Mutating a nanobody against a bacterial nucleotide hydrolase

The starting design is a nanobody set against the putative 2'-deoxynucleoside 5'-phosphate N-hydrolase 1 of an Acidobacteriota bacterium. All structures and binding outcomes here come from computation, and none is measured.

Target sequence: MPLTIYFAGAISGGRGDVAHYREIIAALEHDGHRVLAGAVAAENVGADGERLESAAIFDRDIRWIADADVLVAEVSMPSTGVGYEVATARYRFGIPVICLYRAAYTKRCTAMVSGDPKIELIEYDDAAEMLGRLRATLAKYSTASEGYSRRRTPA

Starting nanobody: QVQLQESGGGLVQPGGSLRLSCAASGSTSSINIMGWYRQVPGKERELVATIKRTGSTNFADSARGRFTISRGNAKNTVYLQMNNLKPEDTAVYYCWSFSMGPSLTDTWGQGTQVTVSS

In silico complex, binder last:
Amino acid sequence: MPLTIYFAGAISGGRGDVAHYREIIAALEHDGHRVLAGAVAAENVGADGERLESAAIFDRDIRWIADADVLVAEVSMPSTGVGYEVATARYRFGIPVICLYRAAYTKRCTAMVSGDPKIELIEYDDAAEMLGRLRATLAKYSTASEGYSRRRTPA
Amino acid sequence: QVQLQESGGGLVQPGGSLRLSCAASGSTSSINIMGWYRQVPGKERELVATIKRTGSTNFADSARGRFTISRGNAKNTVYLQMNNLKPEDTAVYYCWSFSMGPSLTDTWGQGTQVTVSS
């Protein structure tokens, strides 16, 4: 069941983080989903992000989130922008949100995500295990006739 | 600019049903999402259900399985069918729309009271 997925991830974490995000995006696209990722997927994005004006980036990203069936966010690297996108999807548009947090980090996932029962949180050590859980969770959203609330899925 | 008018609220017994309607007027071709929020006095407004221009829907947990939402795009009207109503569904229900025209705009209706009481 193909979904339109908005993928959010912190670009300011450098090329290593971008490579990880691209692997997630590629796996989702291989599964047949349409992924809206903009600068996250772009190979020429630097630490400053995209070269568009801020108002244009905001406008595009809000339109993409509004069109998405689900938002998937990698929240291991802190980002004000990712936090804004998560809240917009969940609370403004009612779009399901899945957050991915790498358990190897010494800090806990922010309470604004881990403490929100309306957000599905996948804490993971292993990318293959995370992708398996992500796919299982996404399968619950592939019916176009109903929205779902999801229990947290422990890693 | 978009204007929204709700109707269909009222008093109903537990287990009963109501159908809310929201008619949009004005610059309606730009509307991408419509939906319903509700507010219990003294609490924050909370999402109930949304429907996209494409027909895709989303529901809060409290509404899932009991409520349905539909949109007549030609008439620019959204319907919320509420079944198996419970006292905790008592609230003011607001129609809401999100427009994706030259600018991004939220629009709210004036609200319609739903009371579920024996």

Residues are numbered sequentially along each chain, not by an antibody scheme, and mutations are always in the nanobody. Its binding loops, the CDRs, cover two helical stretches of the target, D59 to D67 and R90 to F93. From CDR1, N32 hydrogen-bonds to target D67 and I33 lies against target A66 and F93. From CDR2, T50 and K52 bond to the target's backbone. CDR3 supplies nonpolar contacts through W96, F98, M100 and L104, backbone hydrogen bonds to target R63, and a salt bridge from D106 to target R92.

1. What does K52→R + N58→V do to predicted affinity? Result: It lowers it, so the starting design stays. In CDR2, K52 hydrogen-bonds to the backbone of target A66, D67 and A68, whereas arginine keeps only A68. V58 still rests on target G94 and adds P96 as the pose shifts. Lysine's compact charged tip may fit this backbone pocket better, though either mutation could be responsible.

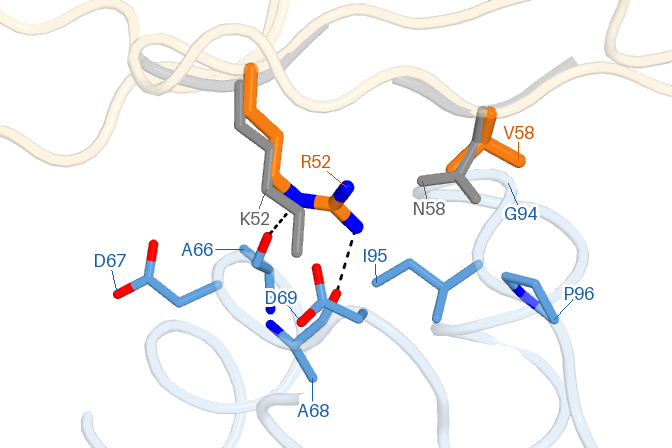
K52→R + N58→V near target A66, D67, A68 and G94, with old side chains gray, new ones orange and target residues blue. Dashes in these pictures mark polar contacts in a single prediction; some don't hold up in repeat predictions, and the text doesn't count them.

2. Is the T57→W + F59→S variant predicted to outbind the best design so far? Result: Yes, and both mutations are carried forward. Neither CDR2 position had a steady contact, and S59 still has none. W57 now lies against target S149 and pairs backbone to backbone with target R150. In the shifted pose, binder L47 leaves target G94, but T50 packs against target F93, N58 bonds to the backbone of target G94, and P102's backbone bonds to target R63. The large ring plausibly extends the interface, though its effect is not isolated.

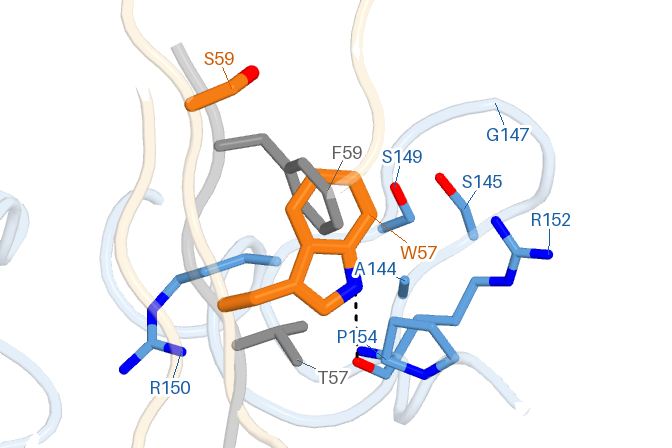
T57→W + F59→S near target S149 and R150.

3. Assume S56→W + P102→V is introduced. Is binding predicted to drop? Result: No, it is predicted to stay about level, and neither mutation is kept. W56 in CDR2 finds target Y141 and A144, where serine had no steady partner. V102 in CDR3 retains the bond to target R63, which uses only backbone. Added contact need not improve a prediction.

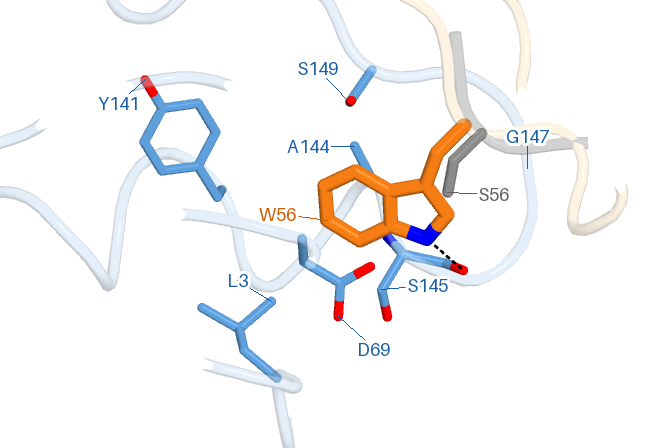
S56→W near target Y141 and A144.

4. What is the likely effect of N32→Y + G101→W? Result: A predicted loss in binding, so the candidate is set aside. Y32 keeps the hydrogen bond to target D67 and packs against it and A66. W101, however, only grazes target R63, to which glycine's backbone bonded. Binder P102 also loses its bond there, and F98 leaves target I62. A bulky side chain may disturb a CDR3 turn that suits glycine.

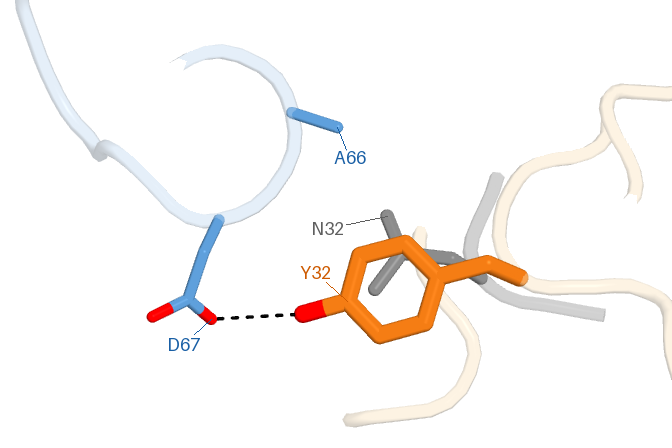
N32→Y beside target A66 and D67.

5. Does I51→K + F98→Y strengthen or weaken the modelled complex? Result: It weakens it greatly and is dropped. Position 51 has no steady contact either way. Y98 keeps target I62, R92 and F93 but loses A66. The pose moves, binder S56 and N58 gain contacts, and the bonds from K52 to target A66 and from P102 to target R63 disappear. The hydroxyl may suit this largely nonpolar patch poorly, or K51 may unsettle the nanobody's fold.

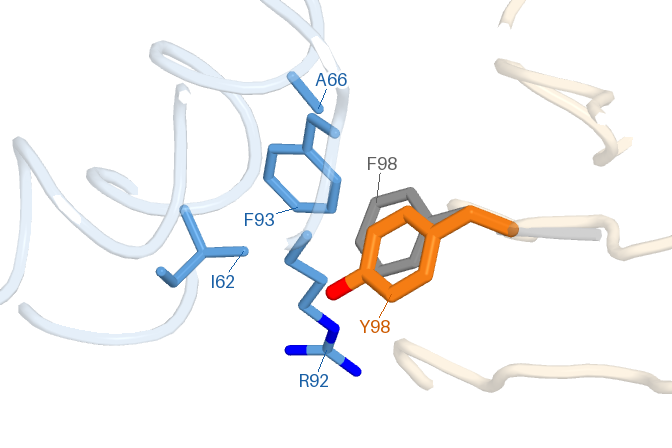
F98→Y among target I62, A66, R92 and F93.

6. What does W96→Q + L104→Q do to predicted affinity? Result: It lowers it sharply, and the best design so far stands. W96 covered target R92 and F93, while L104 covered target D59, I62 and R63. With polar glutamines at both CDR3 positions, no reliable binding pose emerges. Lost nonpolar packing is a reasonable explanation, but the blame cannot be divided.

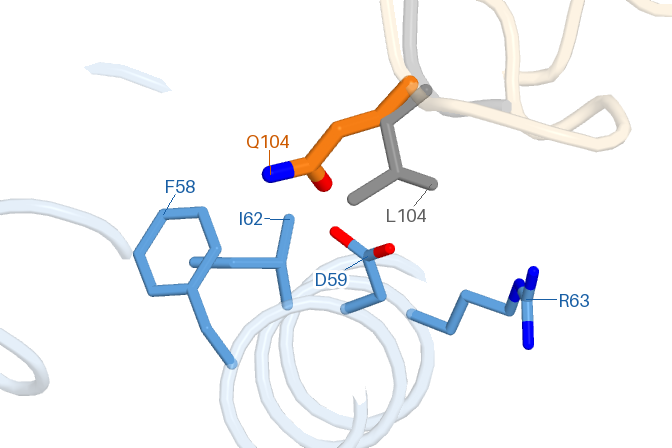
L104→Q near target D59, I62 and R63.

7. Should the I51→V + L104→I variant outperform the best design so far? Result: No, it is predicted to bind less well and is discarded. V51, like isoleucine, has no steady contact. I104 holds target I62 and R63 but loses D59. Isoleucine branches closer to the backbone than leucine, so shape may matter here as well as nonpolar character.

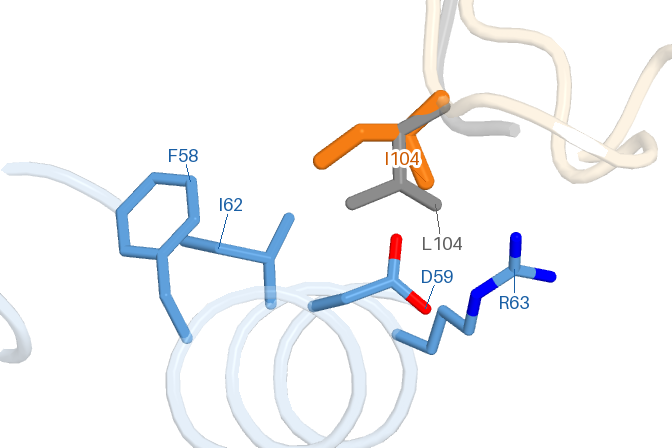
L104→I near target D59, I62 and R63.

8. Suppose W57→R + L104→W is made. Is binding expected to fall? Result: Yes, steeply, and neither mutation survives. The candidate replaces the ring at target S149 and the leucine at target D59, I62 and R63, and it yields no dependable pose. Arginine might be repelled by the target's arginine-rich tail, and tryptophan might overfill leucine's place, but there are no reliable contacts to confirm either idea.

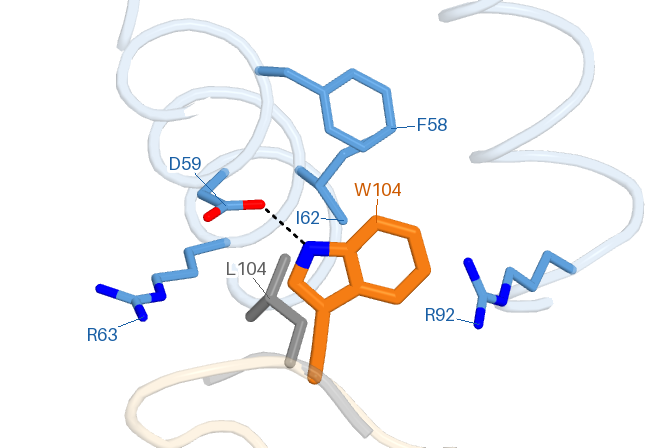
L104→W near target I62, R63 and R92.

9. What is the likely effect of N58→Y + G101→N? Result: Weaker predicted binding, so nothing is carried forward. Y58 exchanges the hydrogen bond to the backbone of target G94 for packing there and a bond to target R90. N101 loses glycine's bond to target R63. Asparagine is much smaller than tryptophan, so the common problem may be giving up glycine's backbone freedom.

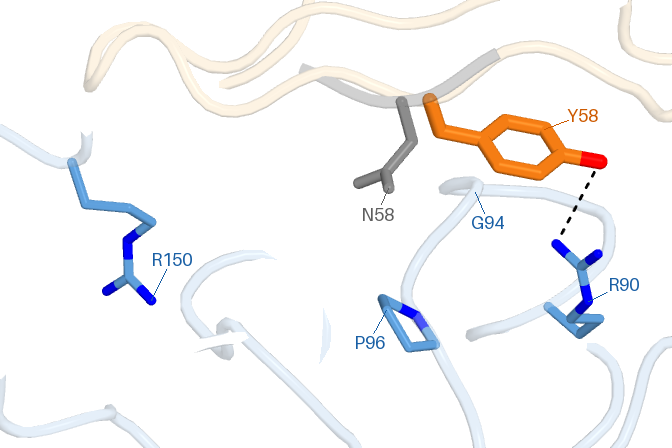
N58→Y near target R90 and G94.

10. Is N32→V + I33→L predicted to strengthen or weaken the complex? Result: It weakens it markedly and is rejected. Valine cannot make asparagine's hydrogen bond to target D67 and only brushes target R63 and A66. L33 keeps isoleucine's partners, target A66 and F93, while binder M100 loses its backbone bond to target R63. The missing polar contacts offer the clearest explanation, though L33 may contribute.

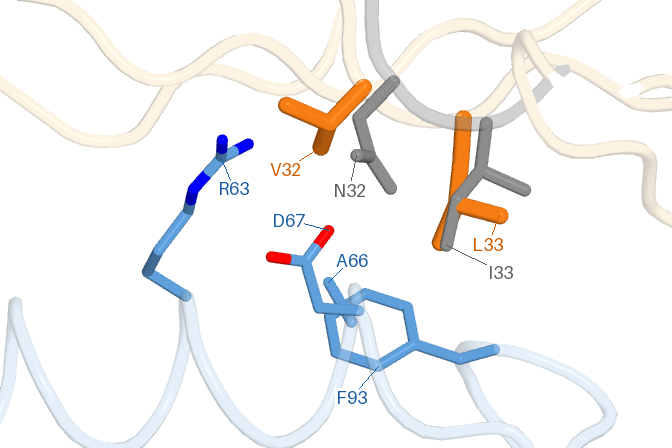
N32→V + I33→L near target R63, A66, D67 and F93.

11. What happens to predicted affinity with W57→L + M100→L? Result: It falls a long way, and the best design so far is retained. L100 preserves methionine's packing and backbone bond at target R63. L57 gives up target S149 and R150 for glancing contact with G147, Y148 and R151, and binder T50 stops packing against target F93. This suggests that position 57 benefits from a broad ring, beyond simply being nonpolar.

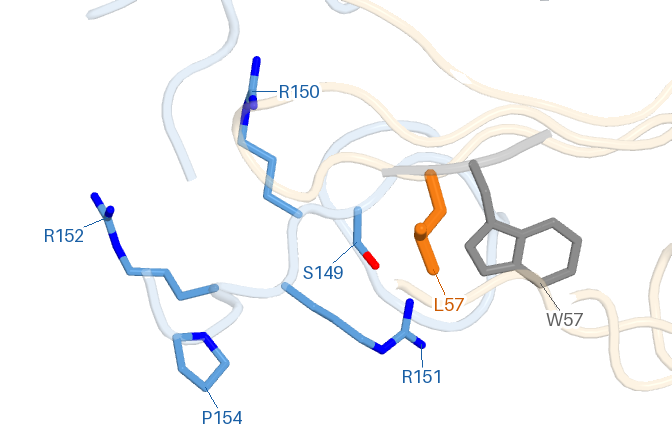
W57→L near target S149, R150 and R151.

12. Is the I33→D + G101→Y variant expected to outperform the best design so far? Result: No, it falls far short and is not kept. D33 hardly meets target A66 and F93, a nonpolar patch ill suited to a charge. Y101 loses the bond to target R63. Binder N58 gains target P96, but N32 and K52 lose their bonds to target D67, and P102 its bond to target R63. Both mutations plausibly hurt.

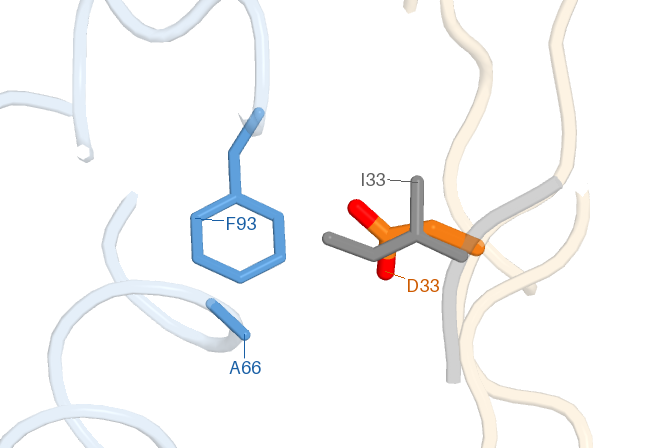
I33→D beside target A66 and F93.

13. Assume N58→D + W96→R is introduced. Is binding predicted to drop? Result: Yes, and the candidate is set aside. D58 loses the bond to the backbone of target G94, only skimming G94 and P96. R96 still packs against target R92 and bonds to its backbone, but it loses target F93 and brings two positive charges together. Repulsion and lost aromatic packing may outweigh the new bond.

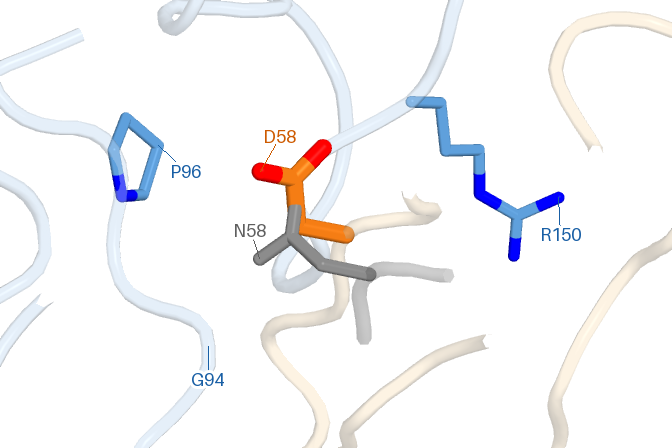
N58→D near target G94, P96 and R150.

14. What is the likely effect of I33→M + N58→D? Result: A predicted gain in binding, and both mutations join the best design so far. M33 packs against target A66 and F93, as isoleucine did. D58 gives up target G94 and lightly touches S149. The pose shifts, placing binder W57 on target Y148, while W96 leaves target R92, F98 leaves target I62, and M100 loses its bond to target R63. These contacts do not explain the gain. Flexible methionine may fit better, but it is not tested alone. Since D58 also appears in candidate 13, its value is unclear.

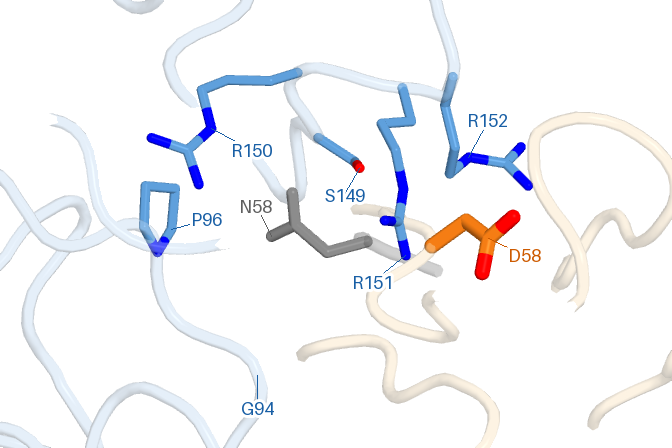
N58→D near target G94, S149 and R150.

15. Does K52→I + W57→G strengthen or weaken the modelled complex? Result: It weakens it severely and is abandoned. Isoleucine's side chain cannot reproduce lysine's bonds to the backbone of target A66, D67 and A68, and glycine has no ring to lay on target Y148. No trustworthy pose is found, consistent with CDR2 losing both anchors.

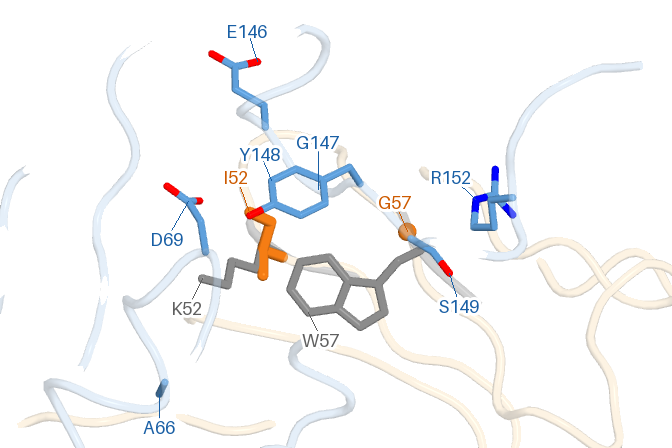
K52→I + W57→G laid onto the earlier design's pose, near target A66, D69 and Y148.

16. What does S103→A + D106→F do to predicted affinity? Result: It lowers it substantially, so neither mutation stays. CDR3 position 103 has only marginal contact with target R63 either way. F106 packs against target R92 and F93 but cannot form the salt bridge. The pose shifts, with binder Y37, F98 and M100 gaining contacts while L47 and T50 lose packing. The charge pair appears more valuable than the added nonpolar surface.

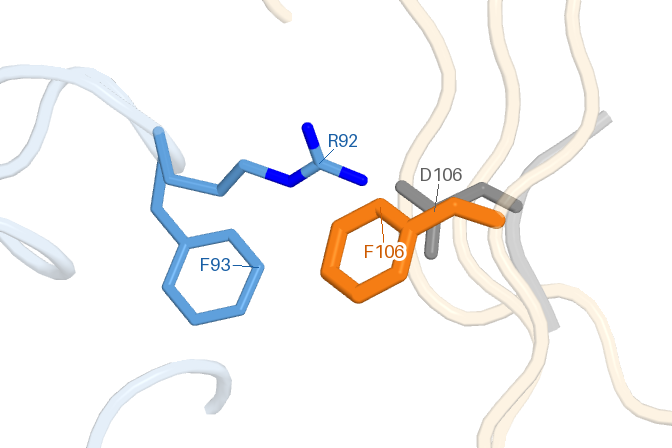
D106→F beside target R92 and F93.

17. Is the M33→I + W57→E variant predicted to outbind the best design so far? Result: No, it underperforms and is dropped. The restored I33 still meets target A66 and F93, but E57 leaves target Y148 and finds no steady partner. Binder W96 regains target R92 and F98 regains target I62 in a shifted pose. Losing the ring is a plausible cause, though removing methionine may also matter.

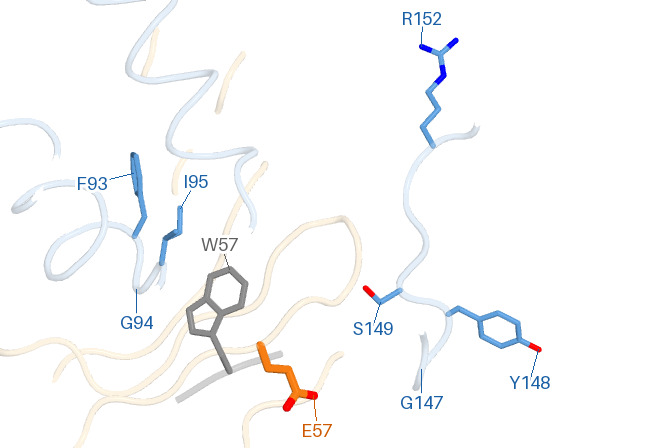
W57→E near target Y148, S149 and R152.

The best design overall is candidate 14, carrying I33→M + T57→W + N58→D + F59→S. It is predicted to bind far better than the start, with moderate confidence in its modelled interface.

Final nanobody: QVQLQESGGGLVQPGGSLRLSCAASGSTSSINMMGWYRQVPGKERELVATIKRTGSWDSADSARGRFTISRGNAKNTVYLQMNNLKPEDTAVYYCWSFSMGPSLTDTWGQGTQVTVSS

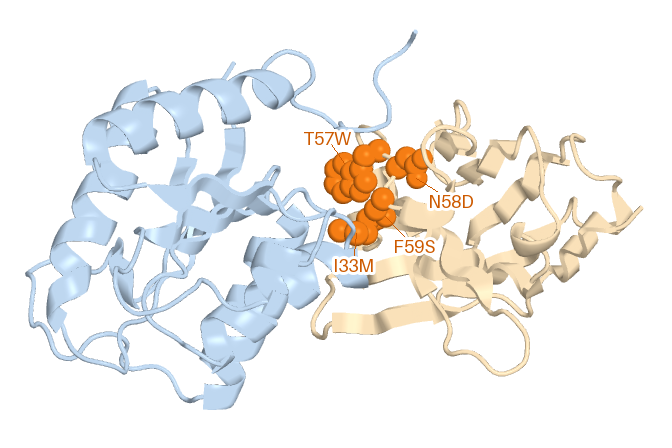
The final complex, with the target pale blue, the nanobody pale orange and side chains that differ from the start as orange spheres.

Because every candidate pairs two mutations, preferences at single positions remain inferences. The predictions favor a nonpolar center over target A66, F93 and the side-chain stem of R92, supplied by binder M33, W96 and F98. They also favor binder L104 against target D59, I62 and R63, and tryptophan at binder position 57 against the target loop around Y148.

Around that center, they favor matched polar partners: binder N32 for target D67, K52 for the backbone of target A66 to A68, and D106 for target R92. Binder G101 helps present the CDR3 backbone to target R63, and every replacement tried loses its bond.

The predictions argue against a charge on the nonpolar patch, a positive side chain beside target R92, and trading these polar anchors for nonpolar packing. Even close substitutes, such as arginine for binder K52 or isoleucine for binder L104, lose contacts and appear in candidates predicted to bind less well.